The starting design is an antibody Fv whose heavy chain (HC) loops rest on a largely helical face of a DUF982 domain-containing protein from Pseudorhizobium, while the light chain (LC) makes no steady contact. All structures and binding effects described here are computed, not measured.

Starting design: VH: EVQLVESGGGLVQPGGSLRLSCAASGFTFSEYSIHWVRQAPGKGLEWVAYIFVVISYTSYADSVKGRFTISADTSKNTAYLQMNSLRAEDTAVYYCARGNDDDEDDLFSAPLEYWGQGTLVTVSS VL: DIQMTQSPSSLSASVGDRVTITCRASQSIGNGLAWYQQKPGKAPKLLIYSASSLQSGVPSRFSGSRSGTDFTLTISSLQPEDFATYYCQQYYGTVYTFGQGTKVEIK

Target: MRDLCFLAPVPIVVGVGYPAQIESVLGATAFLNDRPSWQRDRLYSLALKACRAALAGEIEAETARTAFTAFARRHGLLAYEDDHLPAILTDAPADARQPV

Predicted complex (target, then binder):
């Protein structure tokens, strides 16, 4: 099964902890399938259709990433919005960095 | 109360340029496909182009490829049709319409549920 | 492009008549077909989508059906307000196409 990797991961936070990195269309599909019903709005449906289309070879993985990111943004699931972040010191060693 | 309002039509010389606007209200237009459909006087409907902002997708009819460009400004909830190298056969009323993919399994399948009232473009010397 | 051949180009009928309009696709389009009504000076109005699904607010005398690549719009009992031009449209492909239209005139 093709996983169709994204050029850049989508940083996702659900609850507390380090951001999870969604790296592929397959990863995005799994994440969408695990969403609670109150997040299953129009952007959820569009993201799922886009991921399905990418897995079928009808669109590029980056197109699906765009739809998935819009869904994540609406529901406050994005860890951050730009590709440059300061070092984050949580339960990790003091020198940990997570560029995104 | 979905509304679509076209503007920017007028008289233009062959080879000229014109930009049409489709101002949307009552919905977030970037989440729906927005289409342009034209109708020459006394003739049938011809689909021209669409944009689907949330997936960064555009598609054009062969008759306008290379001459027309569809675009959007999400901060203004507005789609645009830039028409270059205009010809007499481009004379038409131009409608914008919203596609509705809610009942479709396929991302690109969207019947045209809401329509504006159209703007007239006349290409004549 | 997927071509839609619509027939007849025009017809005349009386109030109460059953009217059928057909549309043939040049290739398989599944159920990706819509029917529109357009009255003079007005924008088109969606009647039927997915070949046979009735759009909200459209009278039940309108119906659509499919047999392979042949699609039919039926008006079961023509009313005076049904004077209009009707278009089929495929939305299966990434390039959409309309039929040529059928003008329905009431005697």
């Amino acid at each position: 099964m093709r996983d169709l990797c994204f050029l850049a991961p989508v940083p996702i936070v659900v609850g507390v902890g380090y951001p999870a990195q969604i790296e592929s269309v397959l990863g995005a599909t799994a994440f969408l399938n695990d969403r609670p019903s109150w997040q299953r709005d129009r952007l959820y449906s569009l993201a799922l259709k886009a991921c399905r289309a990418a897995l079928a070879g009808e669109i590029e993985a980056e197109t699906a990433r765009t739809a998935f990111t819009a869904f994540a943004r609406r529901h406050g699931l994005l860890a951050y919005e730009d590709d440059h972040l300061p070092a984050i010191l949580t339960d990790a060693p003091a020198d940990a960095r997570q560029p995104v | 109360e979905v509304q679509l309002v076209e503007s920017g039509g007028g008289l233009v010389q062959p080879g000229g340029s014109l930009r049409l606007s489709c101002a949307a209200s009552g919905f977030t237009f970037s989440e729906y496909s927005i289409h342009w459909v034209r109708q020459a006087p006394g003739k049938g409907l011809e689909w021209v182009a669409y944009i689907f902002v949330v997936i960064s997708y555009t598609s054009y009819a062969d008759s306008v490829k290379g001459r027309f460009t569809i675009s959007a400004d999400t901060s203004k909830n507005t789609a645009y049709l830039q028409m270059n190298s205009l010809r007499a056969e481009d004379t038409a009323v131009y409608y914008c319409a919203r596609g509705n993919d809610d009942d479709e399994d396929d991302l690109f399948s969207a019947p045209l549920e809401y329509w504006g009232q159209g703007t007239l473009v006349t290409v004549s010397s | 492009d997927i071509q839609m051949t619509q027939s007849p180009s025009s017809l005349s009928a009386s109030v109460g008549d059953r009217v059928t309009i057909t549309c043939r696709a040049s290739q398989s389009i599944g159920n990706g077909l819509a029917w529109y009504q357009q009255k003079p000076g007005k924008a088109p109005k969606l009647l039927i989508y997915s070949a046979s699904s009735l759009q909200s607010g459209v009278p039940s005398r309108f119906s659509g059906s499919r047999s392979g690549t042949d699609f039919t719009l039926t008006i079961s009992s023509l009313q005076p307000e049904d004077f209009a031009t009707y278009y089929c449209q495929q939305y299966y492909g990434t390039v959409y196409t309309f039929g040529q239209g059928t003008k329905v005139e009431i005697k």

Residues are numbered sequentially along each chain. HC CDR1 sits by target Arg42, Leu43 and Arg74, and HC CDR2 lies against target Leu46. HC CDR3 brings acidic side chains to target Arg42 and Lys49, and hydrophobic ones to target Lys49, Ala50 and Ile59. Each variant is made from the working design, the best one so far, and compared with it.

## HC V54Y

HC Val54, in CDR2, only grazes target Leu43, Leu46, Thr66, Ala67 and Ala70, so what does a larger tyrosine do here? The mutation is predicted to be neutral and is not kept. The ring packs against target Leu46 and Ala67 as the binder shifts, which suggests that this surface accommodates extra bulk without rewarding it.

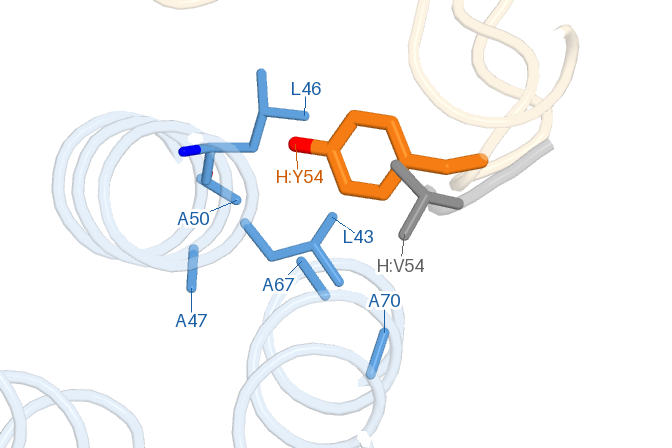
HC V54Y near target Leu43, Leu46, Ala67 and Ala70, with the old side chain gray, the new one orange and target residues blue. Dashes in these pictures mark polar contacts in a single prediction; the text follows the consensus of the predictions, so the two can differ.

## HC L107D

What happens when HC Leu107, a CDR3 residue lying against target Lys49 and Ala50, becomes aspartate? Predicted affinity falls. In a shifted pose, the aspartate makes a backbone hydrogen bond to target Lys49, but HC Asp101 and Glu104 lose theirs. HC Glu31 and Ile55 gain contacts, apparently too little to replace the leucine's nonpolar packing.

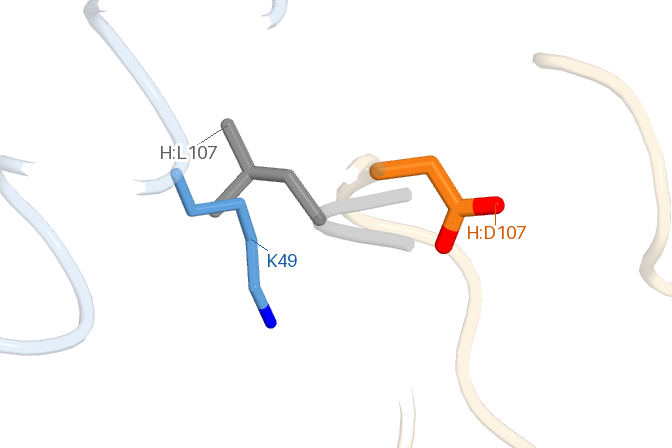
HC L107D beside target Lys49, with the old binder overlaid on the new pose.

## HC D101M

HC Asp101, in CDR3, forms salt bridges with target Arg42 and Lys49 and a backbone hydrogen bond to the latter. How does methionine compare? This variant is predicted to bind more weakly. Methionine rests on target Ser45, the pose moves, and HC Asp102 also loses its bridge to target Arg42. The lost charge pairing probably outweighs new packing by HC Glu31 and Ile55.

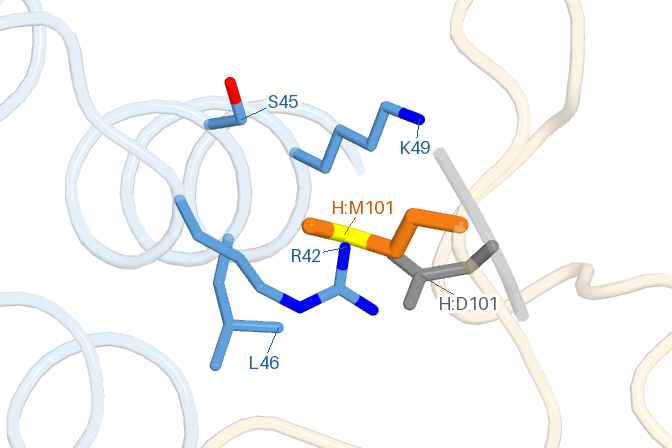
HC D101M with target Arg42, Ser45, Leu46 and Lys49.

## HC E31W

In CDR1, HC Glu31 has a backbone hydrogen bond to target Arg42, touches target Leu43 and forms a salt bridge with target Arg74. What if it becomes tryptophan? Predicted affinity stays about the same, and the working design keeps glutamate. The pose adjusts, and tryptophan preserves the hydrogen bond and the packing, so the salt bridge appears dispensable.

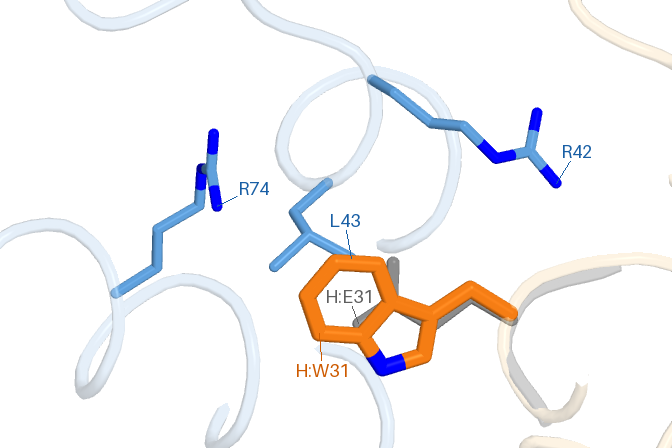
HC E31W with target Arg42, Leu43 and Arg74, the old binder overlaid on the new pose.

## HC D101Y

How does tyrosine fare in place of HC Asp101, the charged partner of target Arg42 and Lys49? The mutation is computed to be unfavorable. The ring lies on target Leu46 in an altered pose, and HC Glu31 and Ile55 gain packing, but this position's salt bridges are gone. Together with methionine, this points to a need for negative charge here.

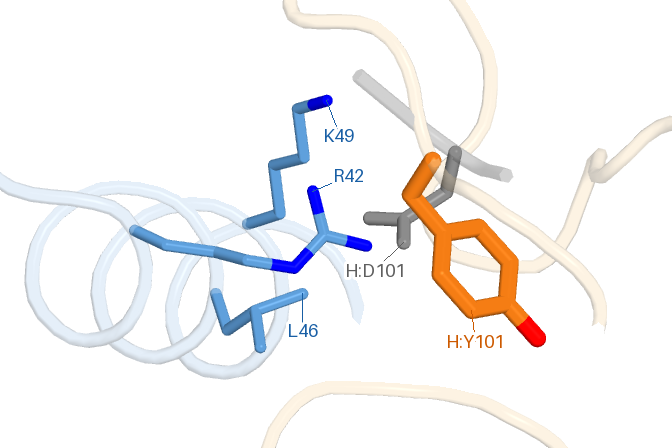
HC D101Y with target Arg42, Leu46 and Lys49.

## HC F108R

HC Phe108, in CDR3, leans on Ile59 in a target loop. What is the effect of arginine here? It is predicted to be strongly deleterious. The variant cannot be placed reliably on the target, so its contacts are unknown. A likely cause is that a flexible, charged side chain cannot cover the isoleucine as an aromatic ring does.

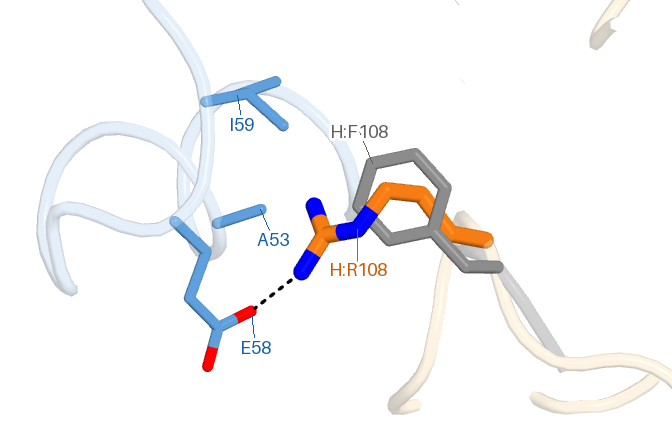
HC F108R with target Ala53, Glu58 and Ile59.

## HC I55D

What follows when HC Ile55, which brushes target Ala50, Thr63 and Ala67 from CDR2, changes to aspartate? The modelled interaction gets much weaker, and no dependable binding pose emerges. These small, uncharged target residues probably offer a carboxylate little in return for the water it would have to shed.

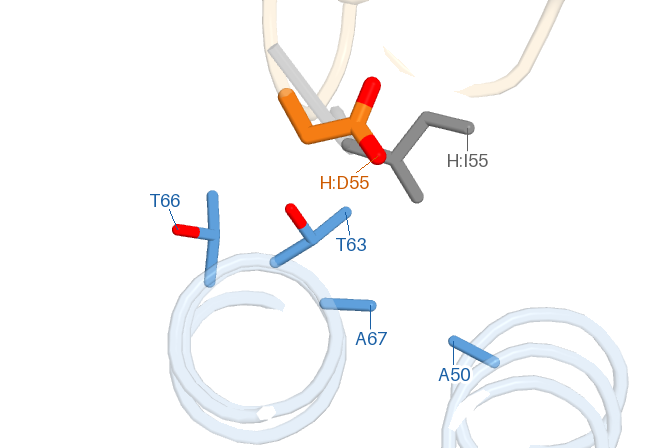
HC I55D overlaid on the earlier design's pose, with target Ala50, Thr63, Thr66 and Ala67.

## HC D102Y

HC Asp102, in CDR3, makes a salt bridge with target Arg42. Does a tyrosine change anything? The mutation is predicted to be neutral and is not carried forward. The ring only skims that arginine, while a shift brings HC Glu31 against it and HC Ile55 against target Thr66 and Ala67. Either the bridge contributes little or the new packing offsets its loss.

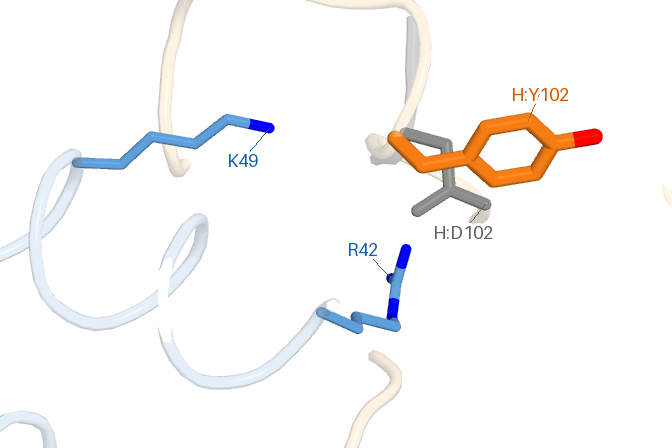
HC D102Y with target Arg42 and Lys49.

## HC D102I

And if HC Asp102, paired with target Arg42, becomes isoleucine? Predicted affinity falls. Isoleucine finds no lasting contact, and although HC Glu31 and Ile55 gain the same packing as with tyrosine, HC Asp101 now loses its backbone hydrogen bond to target Lys49. Both replacements remove the charge, so the difference may lie in how a beta-branched residue shapes the loop.

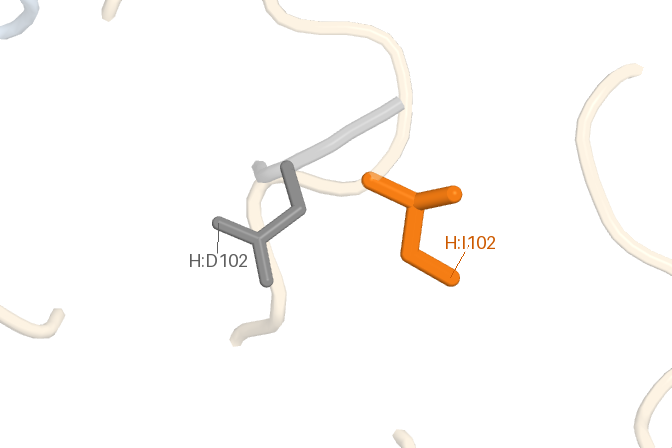
HC D102I, with the old binder overlaid on the new pose and no target residue near enough to draw.

## HC Y32I

How does the design respond when HC Tyr32, packed against target Arg42 from CDR1, is replaced by isoleucine? It is predicted to bind far more weakly. There is no trustworthy pose to inspect, but a flat aromatic ring generally suits arginine's planar charged group, and a short branched side chain probably cannot stand in for it.

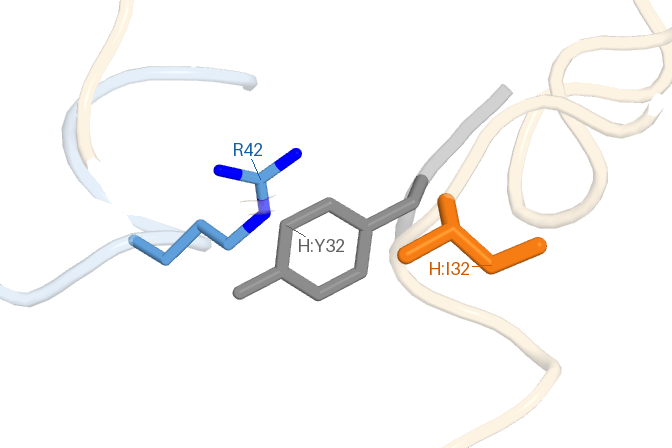
HC Y32I beside target Arg42.

## HC I55V

HC Ile55 lightly touches target Ala50, Thr63 and Ala67. What does trimming it to valine do? The modelled interaction is essentially unchanged, and isoleucine stays. Valine grazes the same residues. Set beside the aspartate variant, this suggests that nonpolar character matters more here than exact size.

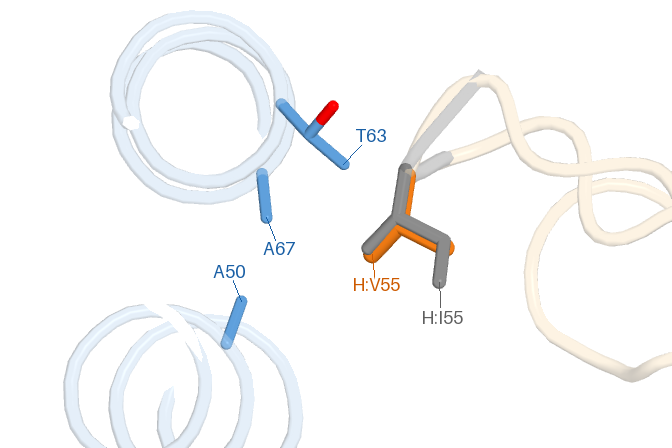
HC I55V with target Ala50, Thr63 and Ala67, the old binder overlaid on the new pose.

## HC E104S

HC Glu104, in CDR3, meets target Lys49 through a backbone hydrogen bond. What comes of putting serine there? The mutation is predicted to be beneficial, and this variant becomes the working design.

Serine keeps the backbone bond. As the pose shifts, HC Glu31 packs against target Arg42 and HC Ile55 against target Ala67, while HC Asp101 loses its backbone bond to target Lys49 and HC Asp102 its bridge to target Arg42. The glutamate formed no salt bridge, so a small neutral residue may let this very acidic loop settle more easily.

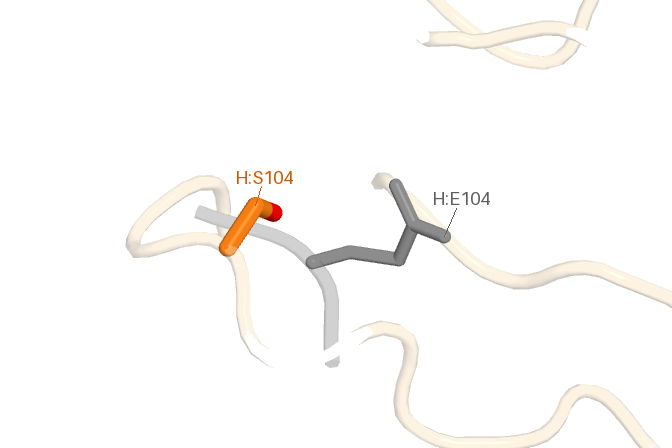
HC E104S, with no target residue near enough to draw.

## HC S104W

With HC Ser104 now holding the backbone bond to target Lys49, what does tryptophan do in its place? Predicted affinity falls sharply, so serine remains. Tryptophan keeps the bond and spreads over target Arg42, Ser45, Leu46 and Lys49, but that lysine loses its salt bridge with HC Asp101 and its packing with HC Leu107. The bulky ring seems to displace interactions worth more than those it adds.

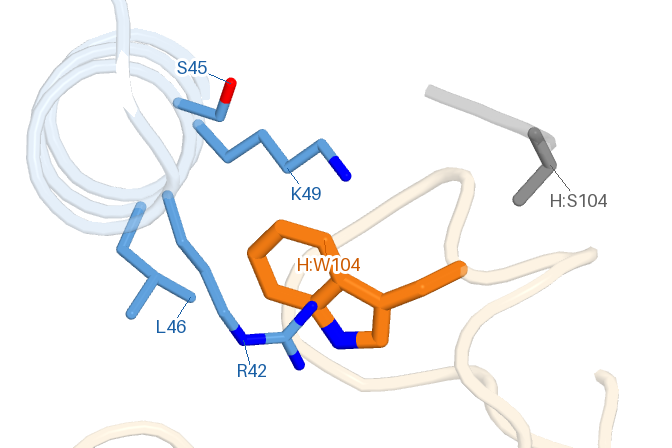
HC S104W with target Arg42, Ser45, Leu46 and Lys49, the old binder overlaid on the new pose.

## LC Y91N

LC Tyr91, in CDR3, has no consistent contact with the target. Does changing it to asparagine matter? The mutation is computed to be unfavorable and is left out. Asparagine makes no steady contact either, and the shifted pose even restores the HC Asp101 backbone bond to target Lys49 and the HC Asp102 bridge to target Arg42. The contacts do not explain the result, though the tyrosine may help support HC CDR3.

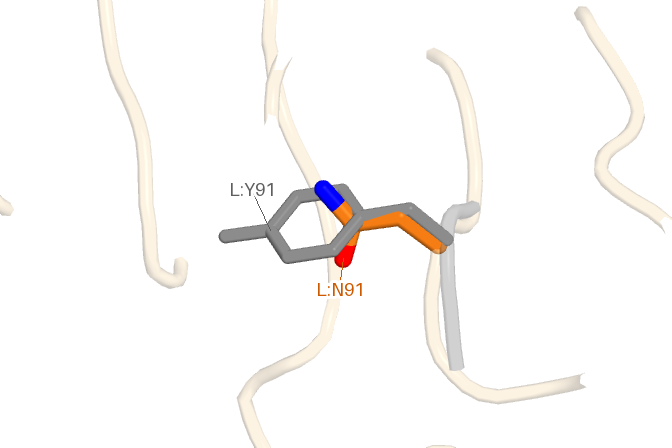
LC Y91N, with the old binder overlaid on the new pose and no target residue close enough to show.

## HC F52I

HC Phe52, in CDR2, rests on target Leu46. How does isoleucine fare here? The variant is predicted to bind much more tightly and becomes the working design. Isoleucine itself has no stable target contact, but HC Leu107 now reaches target Ile59 and HC Phe108 packs against target Glu58. The effect looks indirect: removing the ring may let HC CDR3 sit closer to that target loop.

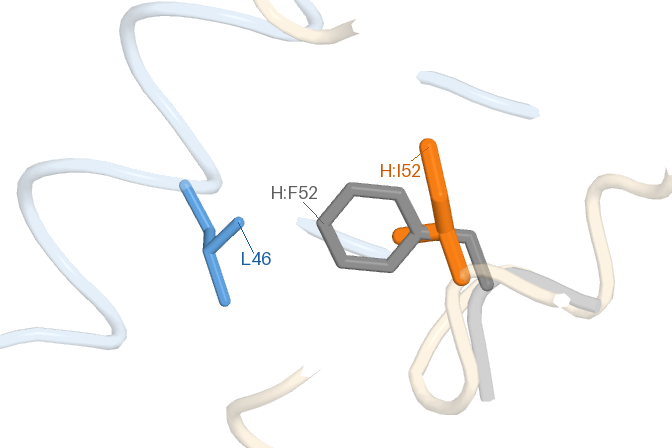
HC F52I beside target Leu46.

## The resulting design

The best design overall carries HC E104S/F52I and is predicted to bind far more tightly than the starting design, with a confidently modelled interface.

Its sequence: VH: EVQLVESGGGLVQPGGSLRLSCAASGFTFSEYSIHWVRQAPGKGLEWVAYIIVVISYTSYADSVKGRFTISADTSKNTAYLQMNSLRAEDTAVYYCARGNDDDSDDLFSAPLEYWGQGTLVTVSS VL: DIQMTQSPSSLSASVGDRVTITCRASQSIGNGLAWYQQKPGKAPKLLIYSASSLQSGVPSRFSGSRSGTDFTLTISSLQPEDFATYYCQQYYGTVYTFGQGTKVEIK

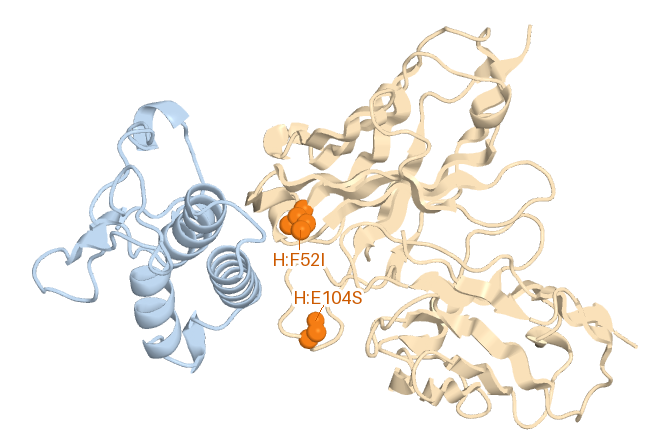
The whole final complex, with the target pale blue, the binder pale orange and the side chains that differ from the start as orange spheres.

What does this target want from a binder? The predictions favor an acidic residue at HC 101 to pair with target Arg42 and Lys49, and an aromatic ring at HC 32 against that arginine. They also favor nonpolar side chains over the neighboring surface: isoleucine or valine at HC 55 by target Thr63 and Ala67, leucine at HC 107 across target Lys49, Ala50, Ala53 and Ile59, and phenylalanine at HC 108 on target Glu58 and Ile59. In the final model, HC Tyr57 also touches target Ile59 and HC Asp105 forms a salt bridge with target Arg52, though no variant tests either.

Around these contacts, the predictions prefer smaller residues at HC 104 and 52, serine and isoleucine respectively, and tolerate the aromatic replacements tried at HC 31, 54 and 102. They disfavor the charges tried at HC 55, 107 and 108, loss of the charge at HC 101, isoleucine at HC 32 or 102, a bulky ring at HC 104, and asparagine in place of LC Tyr91.